# Editing a minibinder against a DUF3892 domain-containing protein

The target was a DUF3892 domain-containing protein from Actinomycetes.

Target sequence: MAEYEIVCTVQTGCTAGGHILAVGRGGDVLRVDDVYTSMDNGDRYFTDADGRKAYVRKWACTCGVGTLKSAADATLRNNLDSLPLCG

Starting minibinder: SEELKILLEKLNKGEILSIEEQIRLLKLIAESPLMKIFRDDLREIVADMEAIVKKNGIEGLSEEQRKEIKDIVKEQAIFFQIKEAEALKNQ

Predicted structure:
Amino acid sequence: MAEYEIVCTVQTGCTAGGHILAVGRGGDVLRVDDVYTSMDNGDRYFTDADGRKAYVRKWACTCGVGTLKSAADATLRNNLDSLPLCG
Amino acid sequence: SEELKILLEKLNKGEILSIEEQIRLLKLIAESPLMKIFRDDLREIVADMEAIVKKNGIEGLSEEQRKEIKDIVKEQAIFFQIKEAEALKNQ
Repeated sequence: MAEYEIVCTVQTGCTAGGHILAVGRGGDVLRVDDVYTSMDNGDRYFTDADGRKAYVRKWACTCGVGTLKSAADATLRNNLDSLPLCG
Repeated sequence: SEELKILLEKLNKGEILSIEEQIRLLKLIAESPLMKIFRDDLREIVADMEAIVKKNGIEGLSEEQRKEIKDIVKEQAIFFQIKEAEALKNQ
């Protein structure tokens, strides 16, 4: 059971405008499906913006696929969208 | 449930849901069997929304908070209805 910081994202276009397809952790890029499996095995993922830690959640995109979301409790804002793109 | 159908119909007709109705709708969506993969995550979001309302009161919510609640609830309602339609087609 590990905690990983997500530092970048890979996004793709969809009928809802776009969603996260993959994320970067410690030099690795993992697709959402692999992140889901990792989370199901007890691993946690988070973002950290200026010391504000927000845990990653599974999320349903309106285009019909599963994706990821990260929100600090106080703002409900998705912090993943503020990360740079991978690569 | 009948409450879920009523709230979804209001949303689909473009009627304005109160903040309490929006949170209630999301709570009902989270408990649907069709949303099992996302249930724990949706429950956490509902708890966060309820905590923000408890702390600030309805009148004390910022426009940003109101918009984020509205956007989240609308997005999850759309996803739920897509899954509902898929389940019906596959029966």

All structures and outcomes here were predicted by computer, and none was measured in an experiment.

1. F38L changed a phenylalanine in the binder's third helix that nestled among the target's Tyr36, Lys58, Trp59, Ala60 and Gly66. Predicted binding was weaker, so the starting design remained the incumbent. The mutant could not be placed reliably on the target, perhaps because leucine covers less of this patch than a broad, flat ring does.

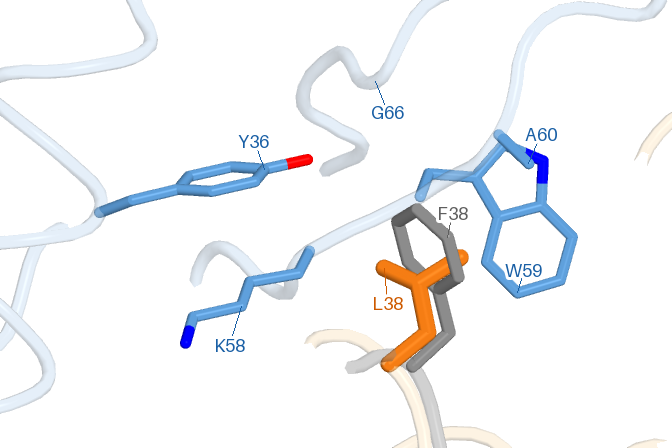
F38L, with the old side chain in gray, the new one in orange, and target residues Tyr36, Lys58, Trp59, Ala60 and Gly66 in blue. These views use one predicted model apiece and draw its polar contacts as dashes; the text follows the consensus of the predictions, so the two can differ.

2. L42M+I82L altered two marginal positions: Leu42 in helix 3 grazed the target's Trp59, and Ile82 in helix 4 grazed its Thr62. The modelled interaction was about the same, and the incumbent stayed. Met42 still only brushed Trp59, while Leu82 skimmed target residues Thr62, Cys63 and Gly64. Such light contacts probably left these hydrophobic swaps little to change.

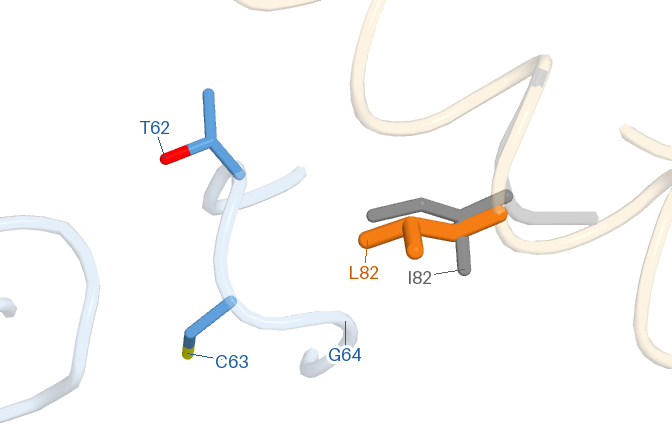
I82L beside the target's Thr62, Cys63 and Gly64.

3. In D41K+Q65M, the outgoing Asp41 of helix 3 lay against the target's Arg57 and Lys58 and hydrogen-bonded to the Lys58 backbone, while Gln65 of helix 4 just reached the target's Ala74. The pair was predicted to diminish binding and was dropped. No dependable complex emerged. A lysine facing positive side chains may have been repelled, though neither edit was isolated.

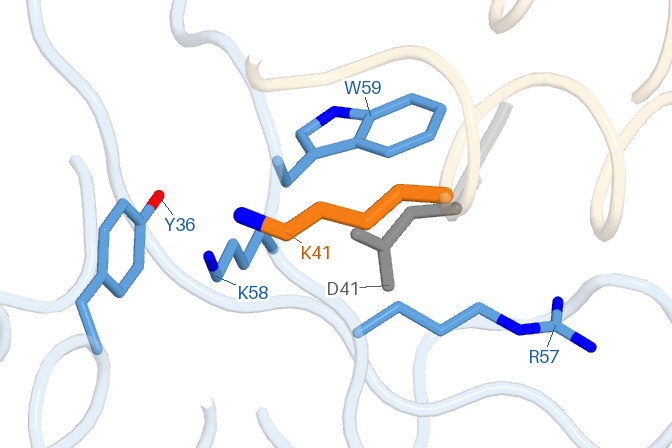
D41K, overlaid on the earlier design's pose, near target residues Tyr36, Arg57, Lys58 and Trp59.

4. D41T replaced only that aspartate beside the target's Arg57 and Lys58. This mutant was expected to be a weaker binder than the incumbent, and its placement was uncertain. Threonine is small and polar but neutral, which suggests that the negative charge helped here.

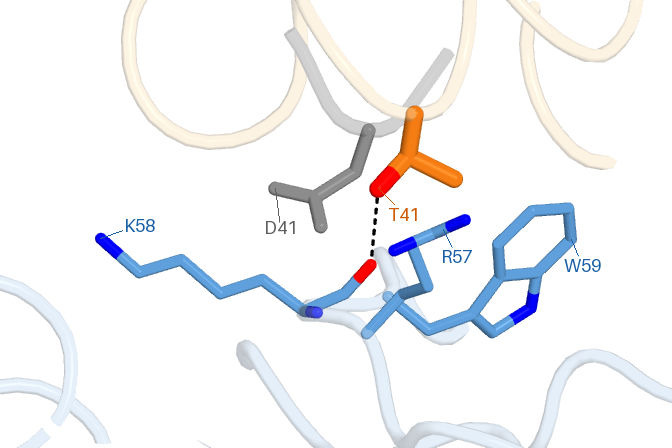
D41T with the target's Arg57, Lys58 and Trp59.

5. I78L moved the branch point of a helix 4 side chain resting on Thr62, in a target loop. Predicted binding hardly changed, and isoleucine stayed. The mutant's position on the target was unresolved, so contacts could not explain the tie.

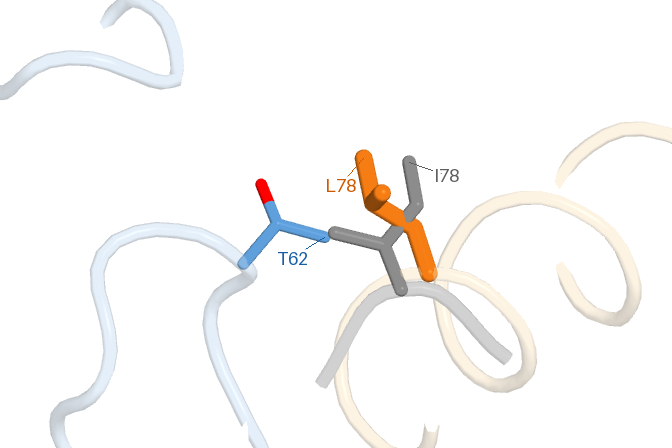
I78L next to the target's Thr62.

6. F79Y+I82K edited helix 4, where Phe79 sat against the target's Ala60 and Gly64 and Ile82 brushed its Thr62. The modelled interaction got stronger, making this mutant the incumbent. Tyr79 kept the same partners, and Lys82 lightly touched the target's Thr62, Cys63 and Gly64. Added polarity may suit this edge of the interface, but neither edit could be credited alone.

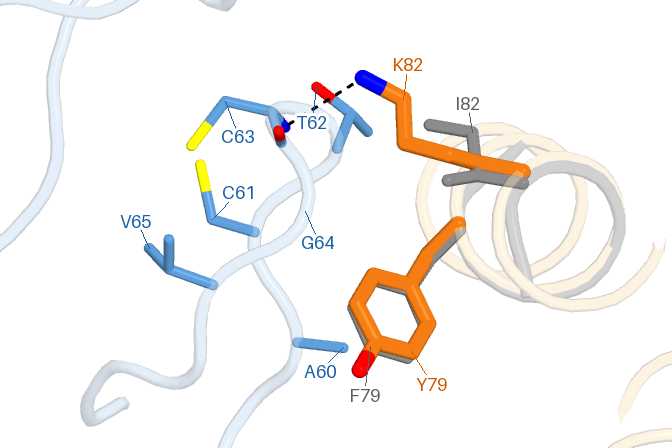
F79Y+I82K along the target stretch from Ala60 to Val65.

7. Q65M+Y79R replaced the binder's Gln65, near the target's Ala74, and the new tyrosine lying on its Ala60 and Gly64. Predicted binding was much weaker, and both edits were discarded. There was no trustworthy pose to inspect, but flexible, charged arginine is plausibly a poor substitute for a ring over such small residues.

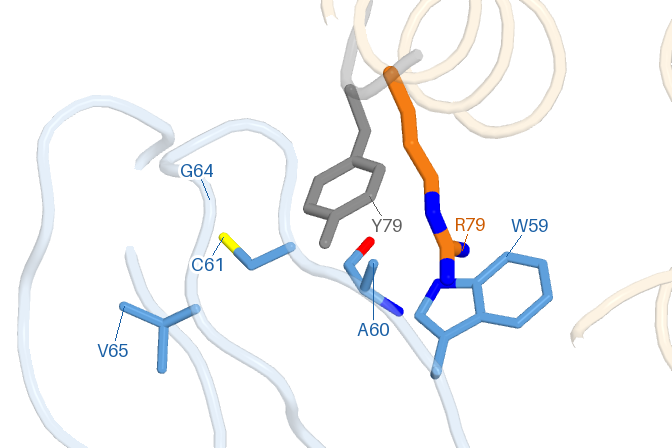
Y79R among target residues Trp59, Ala60, Cys61, Gly64 and Val65.

8. F38V returned to the phenylalanine set among the target's Tyr36, Trp59 and their neighbours. The edit was predicted to diminish binding sharply, and no clear binding arrangement was found. With leucine also falling short, the site appeared to need a large aromatic side chain.

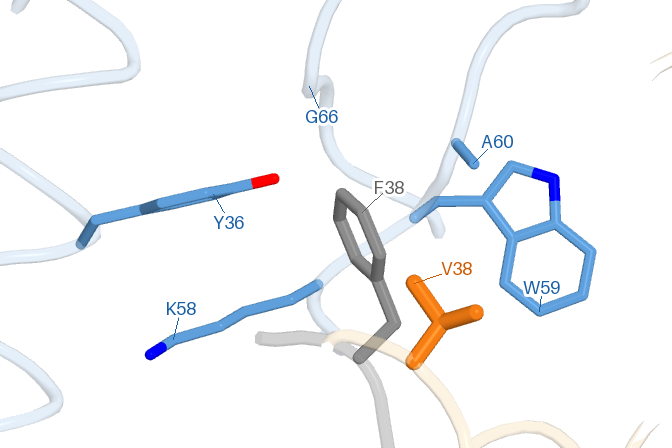
F38V with the target's Tyr36, Lys58, Trp59, Ala60 and Gly66.

9. E68Y+K82W put aromatics in helix 4, where Glu68 leaned on the target's Leu76 and Lys82 skimmed its Thr62, Cys63 and Gly64. The modelled interaction got weaker, so the incumbent held. Without a reliable structure, the loss could not be traced to either ring.

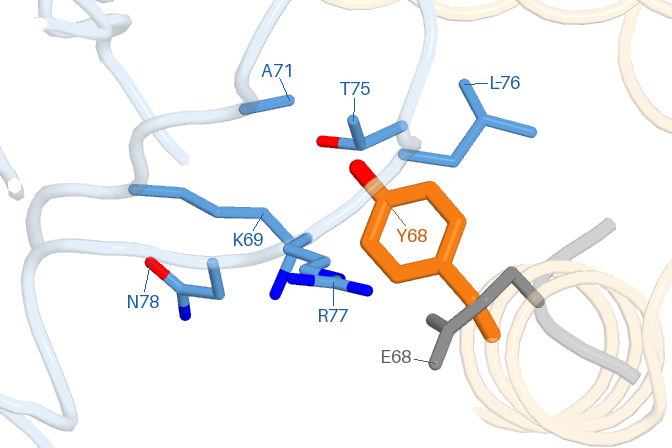
E68Y near target residues including Thr75, Leu76 and Arg77.

10. E75N shortened and neutralized a helix 4 glutamate that rested against the target's Thr62. It was predicted to boost binding and was carried forward. Asn75 still contacted Thr62, while the binder's Leu42 lost its packing against the target's Trp59. These contacts did not explain the gain, though a compact amide may be easier to accommodate here than a charge.

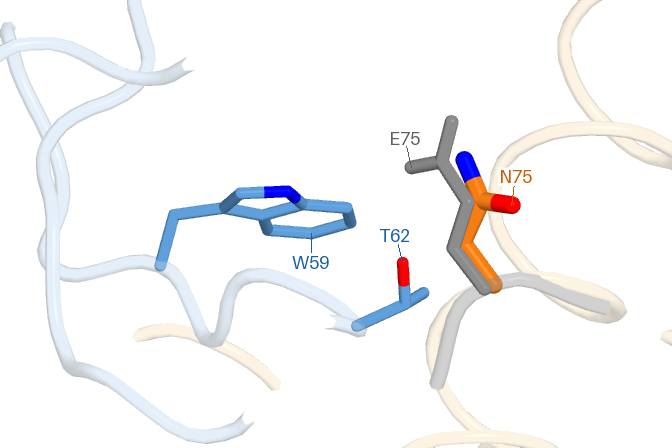
E75N beside the target's Trp59 and Thr62.

11. Y79L exchanged the ring on the target's Ala60 and Gly64 for a branched aliphatic side chain. The mutant was expected to be a much weaker binder and was set aside. Its pose was doubtful, but the result suggested that this position needs a flat ring as well as hydrophobicity.

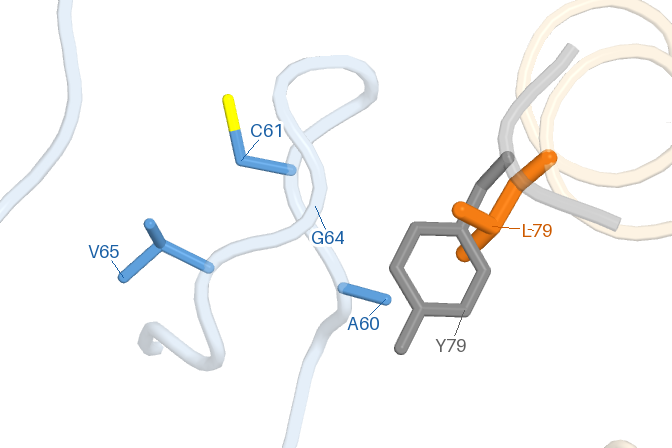
Y79L with target residues Ala60, Cys61, Gly64 and Val65.

12. I45M+E68Y+Q76Y spanned helices 3 and 4. Ile45 had touched the target's Arg57 and Trp59, Glu68 its Leu76 and Arg77, and Gln76 its Trp59, with a hydrogen bond to the Ala60 backbone. Predicted binding was much stronger, and this mutant became the incumbent. Met45 kept the same partners, Tyr68 only grazed Leu76, and Tyr76 retained glutamine's contacts while also pressing on Ala60. The binder's Asn75 now met Trp59 and hydrogen-bonded to the Ala60 backbone, and its Ile37 gained a backbone hydrogen bond to the target's Lys58. Meanwhile, binder residues Ile52, Glu64 and Gln65 lost, respectively, packing on the target's Leu76, a salt bridge to Arg77 and a hydrogen bond to Ala74. A closer fit around Trp59 and Ala60 probably outweighed those losses, though each edit's share was unknown.

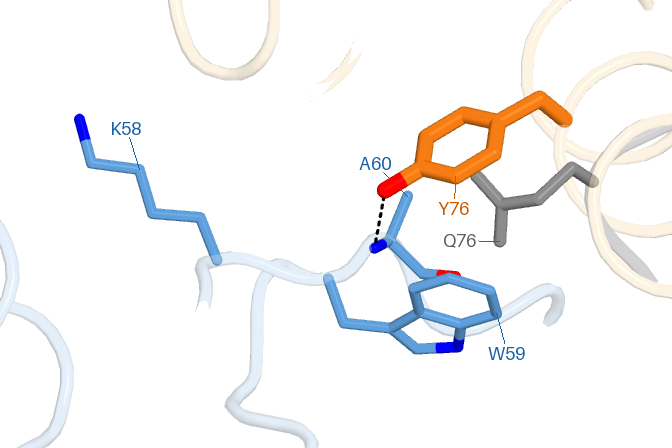
Q76Y against the target's Lys58, Trp59 and Ala60.

13. D41G+D71E+N75L changed Asp41, which lay on the target's Lys58; Asp71 in helix 4, which brushed its Leu76; and Asn75, which engaged its Trp59 and Ala60 backbone. The modelled interaction got weaker, and none was kept. Gly41 scarcely reached the target's Arg57, Glu71 settled on Leu76, and Leu75 touched Trp59 and Ala60 without the hydrogen bond. The binder's Ile37 also lost its bond to Lys58, and its Phe38 left the target's Tyr36 and Gly66. New packing elsewhere apparently could not offset a loosened core.

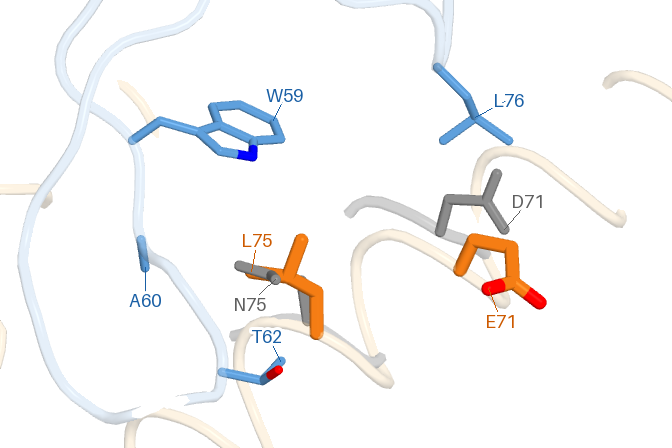
D71E+N75L with target residues Trp59, Ala60, Thr62 and Leu76.

14. Y68E+Y79L restored glutamate where Tyr68 grazed the target's Leu76 and removed the ring over its Ala60 and Gly64. Together they were predicted to diminish binding greatly, and no credible complex formed. Given mutant 11, the leucine was the likelier cause.

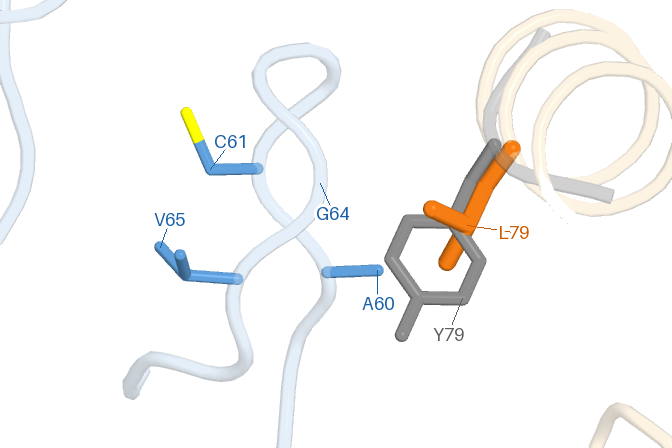
Y79L beside the target's Ala60, Cys61, Gly64 and Val65.

15. I72M+N75F+Y76V altered helix 4 residues that all touched the target's Trp59, with Asn75 and Tyr76 also bonding to its Ala60 backbone. Predicted binding was far weaker than the incumbent's. The new contacts could not be established, but neither phenylalanine nor valine has a side chain able to replace those hydrogen bonds, which may have contributed.

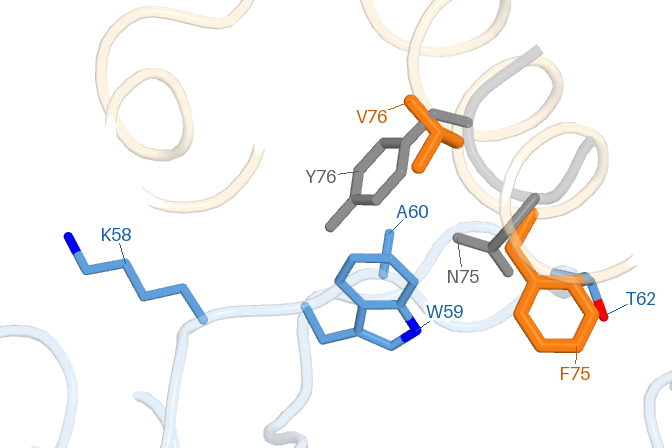
N75F+Y76V near target residues Lys58, Trp59, Ala60 and Thr62.

16. K89A trimmed a lysine near the end of helix 4 that had no lasting contact with the target. The modelled interaction was essentially unchanged, and the edit was not kept. Alanine made no persistent contact either, so this position probably lay outside the interface.

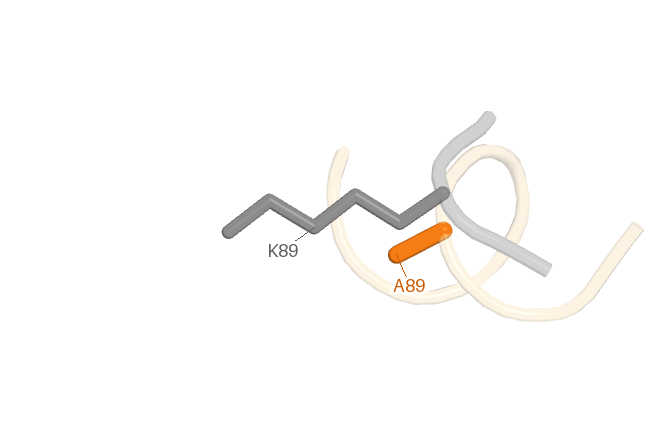
K89A, with no target residue close enough to draw.

17. D41Y+M45Y+N75V replaced Asp41 on the target's Lys58, Met45 on its Arg57 and Trp59, and Asn75 on its Trp59 and Ala60. This mutant was expected to be a far weaker binder and was rejected. It had no well-defined pose. Crowding by the tyrosines, the lost charge and the lost asparagine hydrogen bond were all possible causes.

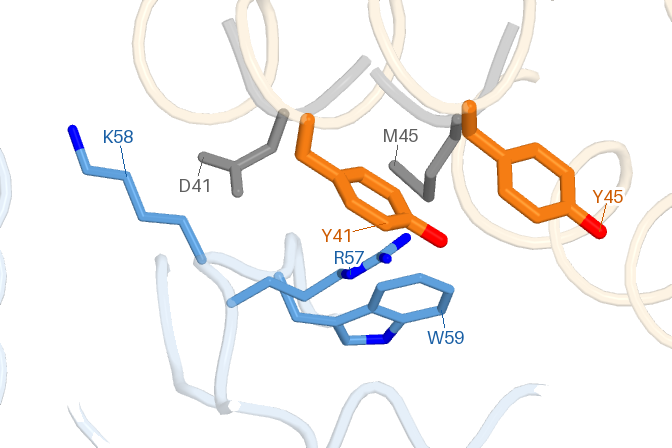
D41Y+M45Y, overlaid on the earlier design's pose, with the target's Arg57, Lys58 and Trp59.

18. Y79L, now alone on the current incumbent, again removed the ring covering the target's Ala60 and Gly64. The modelled interaction got much weaker, and tyrosine stayed. Placement was again unreliable. The fit gained around the target's Trp59 seemingly could not make up for this ring, and the edit was enough to account for a large drop like that of mutant 14.

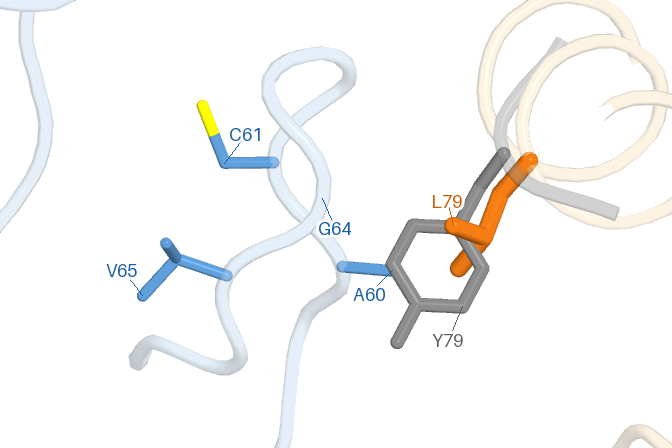
Y79L facing target residues Ala60, Cys61, Gly64 and Val65.

The best design overall was mutant 12, carrying I45M+E68Y+E75N+Q76Y+F79Y+I82K. It was expected to be a much stronger binder than the starting design, and its interface was modelled with confidence.

Final sequence: SEELKILLEKLNKGEILSIEEQIRLLKLIAESPLMKIFRDDLREMVADMEAIVKKNGIEGLSEEQRKYIKDIVKNYAIYFQKKEAEALKNQ

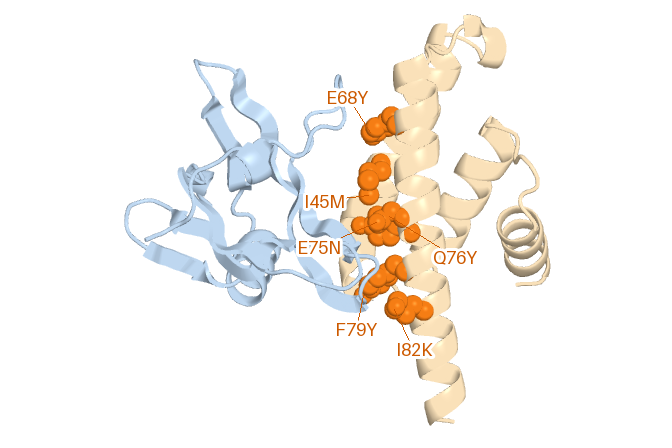
The final complex, with the target in pale blue, the binder in pale orange and side chains that differ from the start as orange spheres.

The predictions favored a binder that gathers helices 3 and 4 around the target's Trp59 and Ala60. The clearest needs were aromatic: phenylalanine at binder position 38, against the target's Tyr36 and Trp59, and a ring such as tyrosine at 79, over its Ala60 and Gly64. Aspartate was preferred at binder position 41, beside the target's Lys58, and asparagine at 75, where it ultimately bonded to the Ala60 backbone.

The binder's Met45, Ile72 and Tyr76 completed the packing around Trp59, with Tyr76 also bonding to Ala60, although none was tested alone. At the edges, its Ile37 met the target's Tyr36 and Lys58, while its Ile78, Lys82 and Lys83 lined the target's Thr62, Cys63 and Gly64. The predictions argued against smaller aliphatic side chains at binder positions 38 and 79, against giving up the acid at 41 and, more tentatively, against nonpolar replacements for the hydrogen-bonding side chains at 75 and 76.